Sixteen Substitutions in a Minibinder Against a Bacterial Phosphatase

The target is D,D-heptose 1,7-bisphosphate phosphatase from bacteria, and the binder is an 86-residue minibinder.

Target sequence: MSRSALFLDRDGVINADHGYVFRIADFEPLPGVFAALRLAAARGYALIVITNQSGIGRGYFSQADYDMLEAHMRRLFADEGIAFTGIYHCPHRPDAGCDCRKPRPGMFLRAACEHGIDLGRSVMVGDKPSDAEAARAAGVGTIALVTPDRGLREIVAALPVQD

Starting binder sequence: QIIIILISPEHMKLISDFFDKHGDQFSTPPILALMLESQEKKMSLKEFKKRLEEIYSSDSKLLEDLEKKGKELLKKHVVLIKFPPQ

In silico complex, binder last:
């Protein structure tokens, strides 16, 4: 019983990208993101976050700092009626050779395995070529681009309903 | 209001490698415009690679033209990139 997912980058898609966002005080959800994610869930998409967090491997902040922010994000979105099916992060430096850092597909493949996701019917929302290549390599069927002028709500409104 | 760009895995890899080398600043409007042009003109992979390299090479006219086109595309459309069956 595979399900389609809306795969989401975090920084620049869900929250404002201030560079290495790890403090709760700096986590600023983008306008319209709550309504967009409610709509995506109503349209049958599993909500899955896929994020590179190299600030951990670079030593700019700790895994514990990241874990606290992720927990805050989950609570904040739950208070808005949104449950993430999964949140996946890569903590590695760009040169670590890991399988998980976008543009490598590892986080998508893990999410599909753990949550029974039909990647071909799924959509990745991102703002970088590495998002698109990771999704392509994983077998995600569609990439949708977010920009400062066209946010997540308009993108989700354009996506097909999943039964 | 939706535009669909079909692009091969090989073209996407070129774009990704290019941005790993030259930074994310060129990832959205001019590259979108080039992707659409590539689809419309059925550019070879070699031609596409050459055009990507020209964008970075300080040809400000090419970059400026593609950036303008890409911004127009994003303003007017939800842009979806799809991969044809392989």
């Amino acid at each position: 019983m595979s399900r389609s997912a809306l795969f989401l980058d975090r920084d620049g898609v869900i929250n404002a990208d201030h560079g290495y966002v790890f403090r709760i005080a700096d986590f600023e959800p983008l306008p319209g993101v709550f309504a967009a994610l409610r709509l995506a869930a109503a349209r049958g998409y599993a909500l899955i976050v896929i994020t590179n967090q190299s600030g951990i491997g670079r030593g700019y902040f700790s895994q514990a700092d990241y874990d606290m922010l992720e927990a805050h994000m989950r609570r904040l979105f739950a208070d808005e009626g949104i449950a993430f099916t999964g949140i996946y992060h890569c903590p590695h430096r760009p040169d670590a050779g890991c399988d998980c850092r976008k543009p490598r597909p590892g986080m998508f493949l893990r999410a599909a395995c753990e949550h029974g996701i039909d990647l071909g019917r799924s959509v990745m929302v991102g703002d970088k070529p590495s998002d698109a290549e990771a999704a392509r390599a994983a077998g995600v069927g569609t990439i949708a681009l977010v920009t400062p002028d066209r946010g997540l709500r308009e993108i989700v409104a354009a996506l097909p309903v999943q039964d | 209001q939706i535009i669909i760009i079909l692009i091969s895995p090989e073209h996407m890899k070129l774009i990704s490698d290019f941005f790993d080398k030259h930074g994310d600043q060129f990832s959205t409007p001019p590259i979108l415009a080039l992707m659409l042009e590539s689809q419309e003109k059925k550019m070879s992979l070699k031609e596409f690679k050459k055009r990507l390299e020209e964008i970075y090479s300080s040809d400000s006219k090419l970059l400026e033209d593609l950036e303008k086109k890409g911004k127009e595309l994003l303003k007017k459309h939800v842009v979806l990139i799809k991969f044809p069956p392989q």

Every structure and every verdict on binding below was computed from predicted models; nothing was measured in a laboratory.

The first mutant carried F83→P, in the loop after the binder's second strand. Given this substitution, the binder was predicted to bind the target far worse. F83 had packed against the target's R136 and I143, whereas the mutant could not be placed on the target with any confidence. Proline has no aromatic ring, so lost packing is a likely reason. The starting design remained the working design.

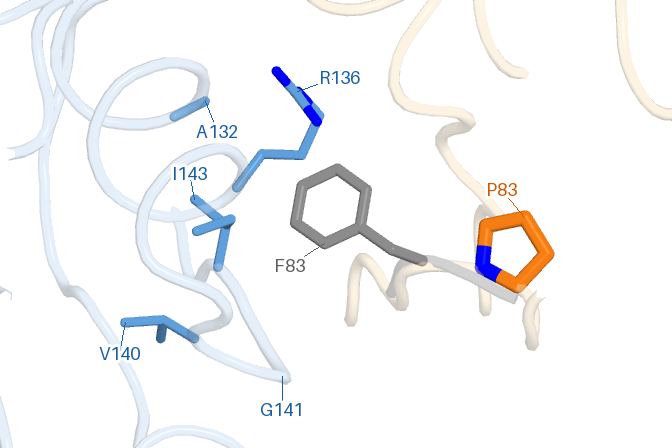
F83→P, with the target's A132, R136, V140, G141 and I143; the old side chain is gray, the new one orange and the target's residues blue. These views use one predicted model apiece and draw its polar contacts as dashes; a bond that most other predictions lack is treated as absent in the text.

The next mutant was V79→S, in the middle of strand 2. With it, the binder was predicted to bind the target far less readily. V79 had only grazed the target's I143, A144 and L145, yet the mutant had no reliable placement. Contacts that slight hardly explain so large a drop; perhaps the binder's own packing suffered when a greasy side chain became a small polar one. The substitution was dropped.

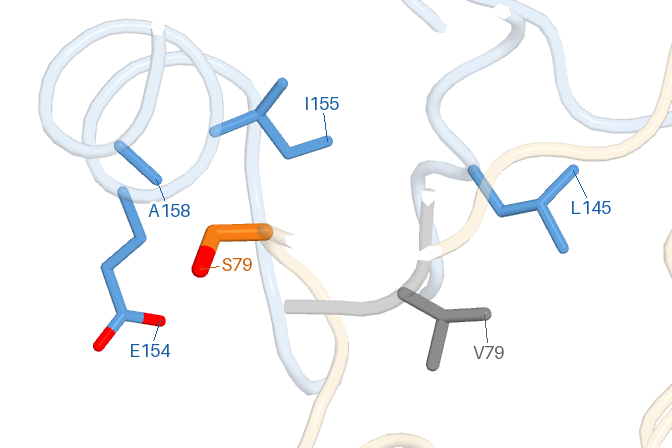
V79→S, with the target's L145, E154, I155 and A158.

Then came F19→W, on helix 1. Our calculations indicated that it was neutral toward complex formation. Both the phenylalanine and the tryptophan packed against the target's P129. The larger ring probably offered nothing that the smaller one lacked. The working design kept F19.

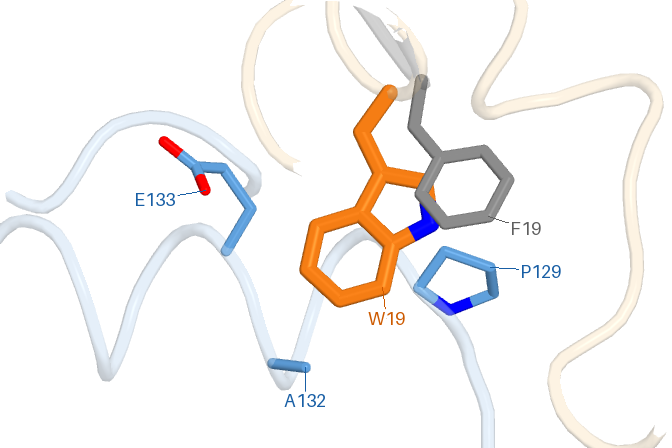
F19→W, with the target's P129, A132 and E133.

The following mutant was P29→R, on helix 2. Swapped into the working design, this change was predicted to boost binding by a large margin. P29 had made no lasting contact with the target, while R29 formed a salt bridge with the target's D149. Elsewhere, the binder's M12, K13 and L74 gained packing against the target's P129, E133 and D149, while L32 and L80 lost theirs against L145 and A144. The pairing of opposite charges is the likeliest source of the gain. R29 was carried forward.

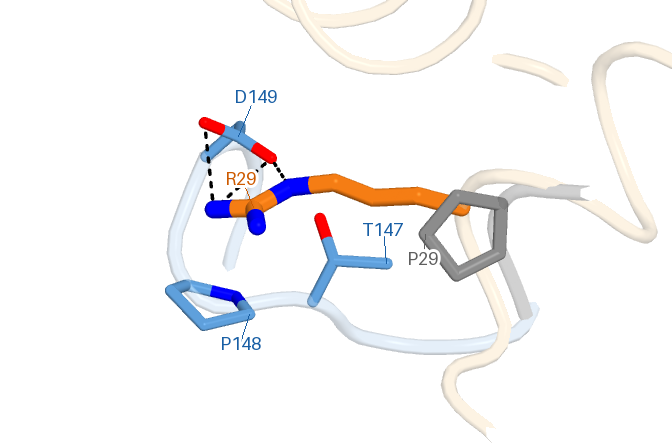
P29→R, with the target's T147, P148 and D149.

V78→E followed, on strand 2. Predicted affinity for the target after this substitution was greatly reduced. V78 had packed against the target's R150, E154, I155 and A158; with glutamate there, no dependable placement was found. A negative charge probably sat poorly beside hydrophobic I155 and like-charged E154. V78 stayed.

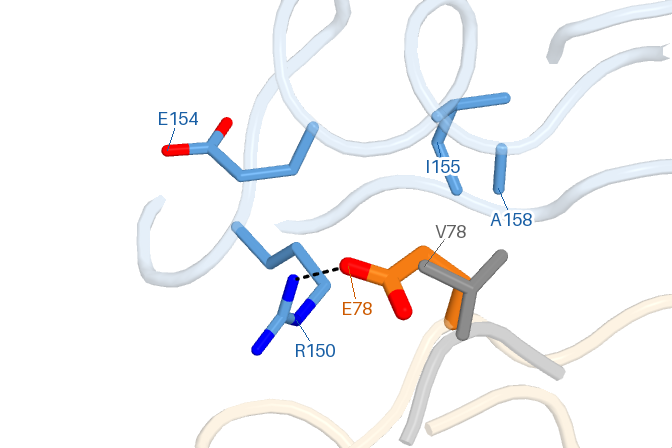
V78→E, with the target's R150, E154, I155 and A158.

The next mutant returned to helix 2 with R29→N. With asparagine there, the binder's engagement with the target was expected to be impaired. The salt bridge to the target's D149 was gone, leaving only faint contact with T147 and D149, and the binder's L74 no longer packed against D149. Asparagine is shorter and uncharged, so it could not replace the ionic pairing. R29 was kept.

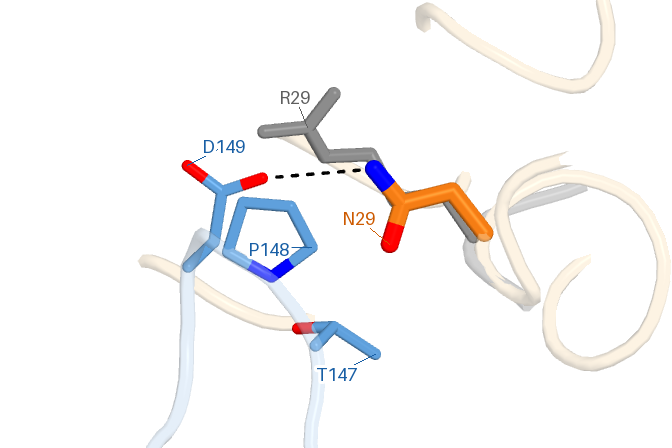
R29→N, with the target's T147, P148 and D149.

K71→N came next, on helix 4. Given this substitution, the binder was predicted to bind the target far worse. K71 had only skimmed the target's D149, and N71 made no lasting contact. The wider interface shifted too: R29 lost its salt bridge to D149, and M12 and K13 lost their packing, despite new contacts from L74, K76 and F83. Removing a positive charge near D149 may have contributed, though so slight a contact cannot account for everything. K71 stayed.

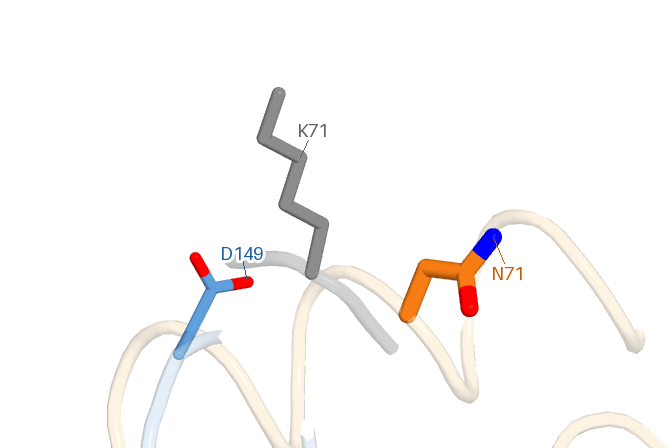
K71→N, with the target's D149.

L74→I was tried on the same helix. With it, the binder was predicted to bind the target far less readily. The listed contacts did not change: both side chains packed against the target's T147, D149 and R150, and the backbone at this position still hydrogen-bonded to R150. The contacts therefore leave the drop unexplained. One possibility is that isoleucine, branched close to the backbone, suits a helix less well than leucine. L74 was retained.

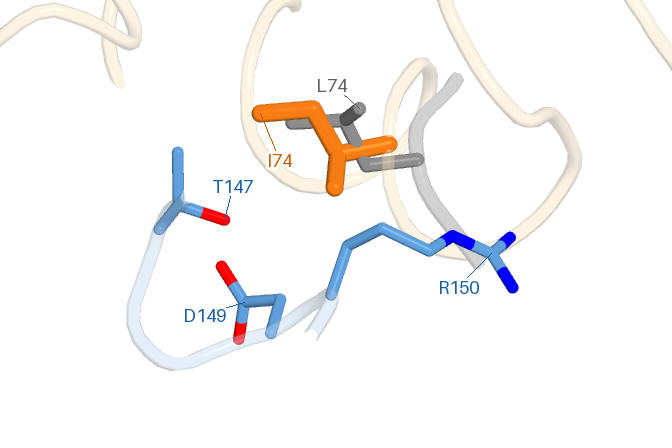
L74→I, with the target's T147, D149 and R150.

The same position then received L74→K. Our calculations indicated that this strongly disfavored complex formation. K74 still packed against the target's T147, but lost its packing on D149 and R150 and its backbone hydrogen bond to R150. The binder's P9, M12 and K13 also lost contacts, while L32, K75 and K76 gained some. A positive charge near the target's own R150 was probably a poor exchange for a hydrophobic side chain. L74 remained.

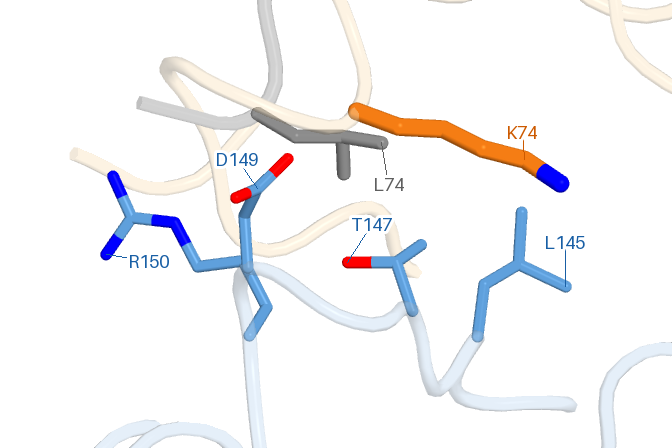
L74→K, with the target's L145, T147, D149 and R150.

The next mutant, F19→Y, revisited helix 1. Swapped into the working design, it was predicted to improve binding. F19 had packed against the target's K128 and P129; Y19 kept both contacts and added S130, while the binder's T28 gained packing on T147. Tyrosine keeps the aromatic ring and adds a polar hydroxyl, which may suit a surface where proline lies beside polar residues. Y19 joined R29 in the working design.

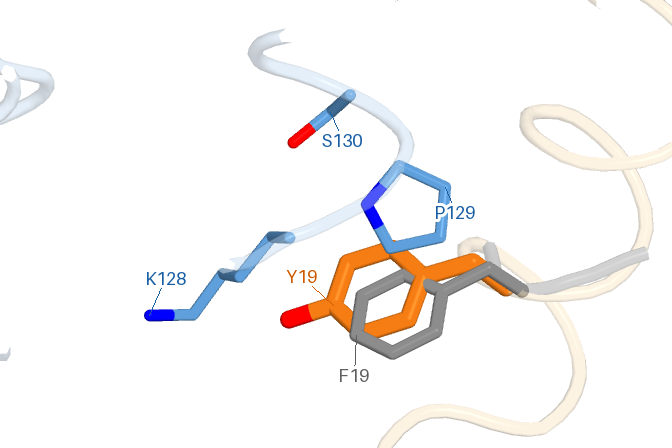
F19→Y, with the target's K128, P129 and S130.

H11→N was also on helix 1. Predicted affinity for the target after this substitution was improved. Neither side chain had a lasting contact with the target. Elsewhere, V78 gained packing on the target's R150, but M12 and F26 lost theirs on P129, and Y19 lost its contact with S130. These shifts do not explain the gain, and the cause remains open. N11 was carried forward with R29 and Y19.

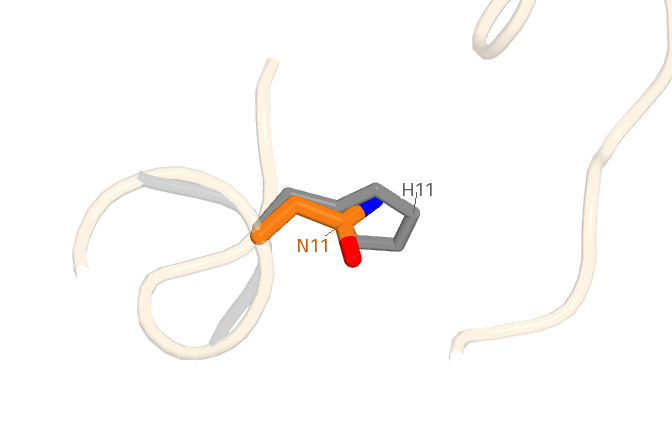
H11→N, with no target residue close enough to be drawn.

F83→P was then tested in this changed background. With proline there, the binder's engagement with the target was expected to be severely impaired. This time the mutant could be placed, but P83 only brushed the target's G141, where F83 had packed on R136 and I143. The neighboring K82 also lost its hydrogen bond to T142. As before, the missing aromatic surface is a likely reason. F83 stayed.

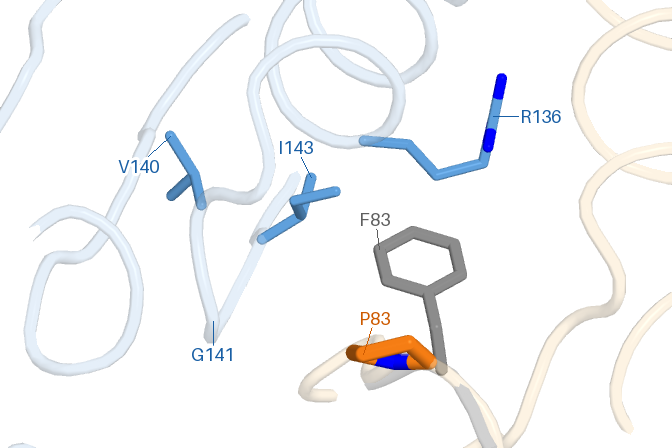
F83→P in the later design, with the target's R136, V140, G141 and I143.

I7→F lay on strand 1. Given this substitution, the binder was predicted to bind the target far worse. Neither side chain had a lasting contact with the target, but the binder's I81 lost its packing on L145. The bulkier ring may have disturbed packing within the binder, with the effect reaching the interface indirectly. I7 was kept.

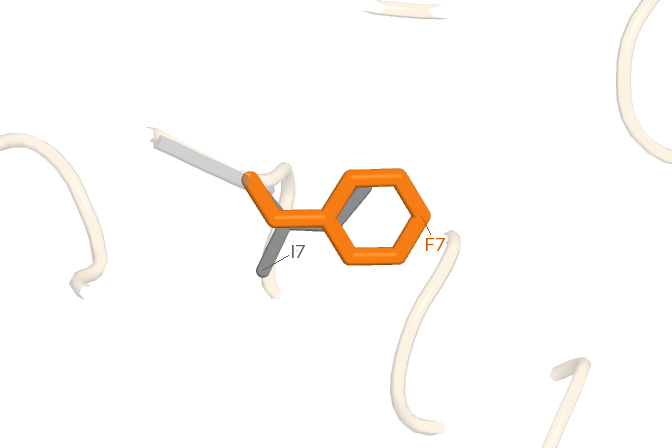
I7→F, with no target residue close enough to be drawn.

P9→E was placed at the start of helix 1. With it, the binder was predicted to bind the target less readily. P9 had packed against the target's R136; E9 did the same and added a salt bridge, while M12 and F26 gained packing on P129. The contacts alone would suggest a gain, so they do not explain the result. Losing proline's rigidity is one possible cost. P9 stayed.

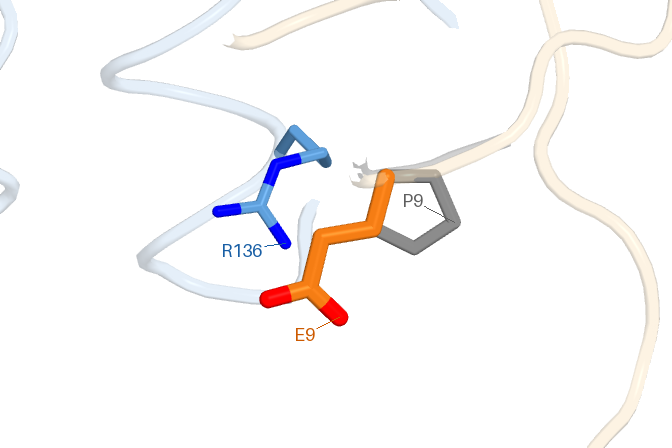
P9→E, with the target's R136.

S16→Q, farther along helix 1, came next. Our calculations indicated that it disfavored complex formation. S16 had packed on the target's E133; Q16 also reached P103 and S130, and its side chain hydrogen-bonded to the backbone of S130. M12, F26 and T28 gained contacts as well. Again the contacts do not account for the loss, though holding a longer, flexible side chain in place may carry a cost. S16 was retained.

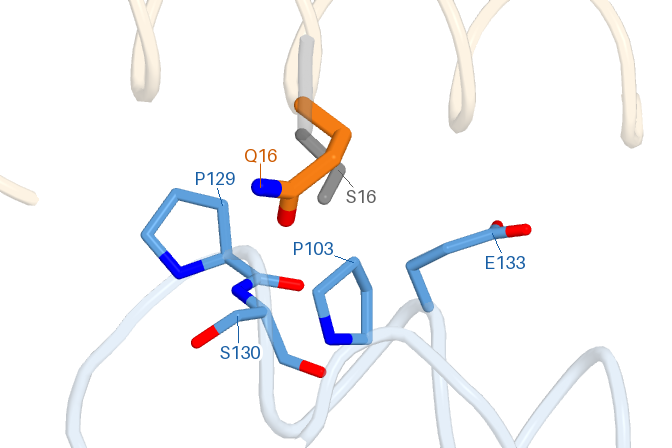
S16→Q, with the target's P103, P129, S130 and E133.

K71→S brought a second substitution to that position on helix 4. Swapped into the working design, it was predicted to impair binding. Serine, like lysine, barely met the target's D149. M12 and V78 gained packing on P129 and E154, while T28 lost its contact with L145. As with asparagine, the loss of positive charge near D149 may matter, but the evidence is thin. K71 stayed.

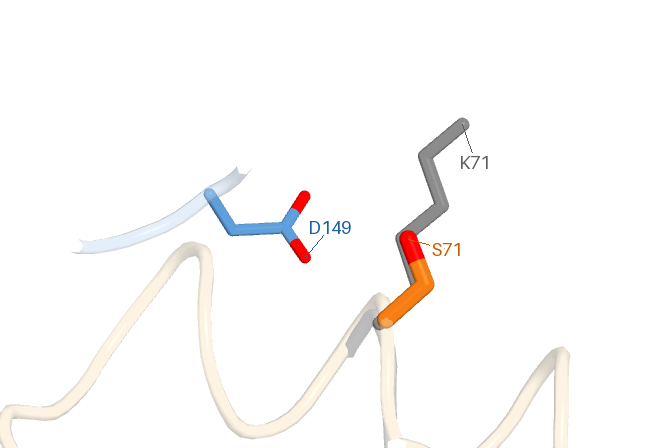
K71→S, with the target's D149.

The best design overall therefore carried P29→R, F19→Y and H11→N, and was predicted to bind far better than the starting binder.

Final binder sequence: QIIIILISPENMKLISDFYDKHGDQFSTRPILALMLESQEKKMSLKEFKKRLEEIYSSDSKLLEDLEKKGKELLKKHVVLIKFPPQ

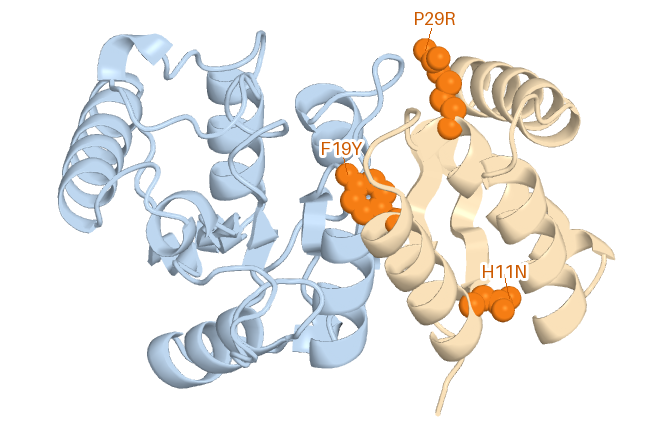
The whole final complex, with the target in pale blue, the binder in pale orange and the side chains that differ from the start as orange spheres.

What do the predictions favor against this target? Near D149, they favor positive charge: arginine at 29 outranked both proline and asparagine, and lysine at 71 outranked asparagine and serine, though its contact was slight. At 74, beside T147, D149 and R150, leucine was preferred to both isoleucine and lysine, so hydrophobicity alone is not enough.

Strand 2 and the loop after it carry much of the rest. Position 78 needs a hydrophobic side chain against I155 and A158, and glutamate should be avoided. Position 83 favors phenylalanine against R136 and I143; proline fared badly in both backgrounds. I81 packs on I143 and L145 and pairs with I143 through the backbone, but it was never varied.

On helix 1, position 19 wants an aromatic side chain near K128 and P129, with tyrosine preferred to phenylalanine; tryptophan, tried only in the starting design, merely matched phenylalanine. Serine at 16 and proline at 9 are best left alone, even though their replacements gained contacts. Asparagine at 11 helped for reasons the contacts do not show. Away from firm contact, V79 and I7 also appear worth keeping, since replacing either was costly. Added contacts, then, are no guarantee of a better predicted binder.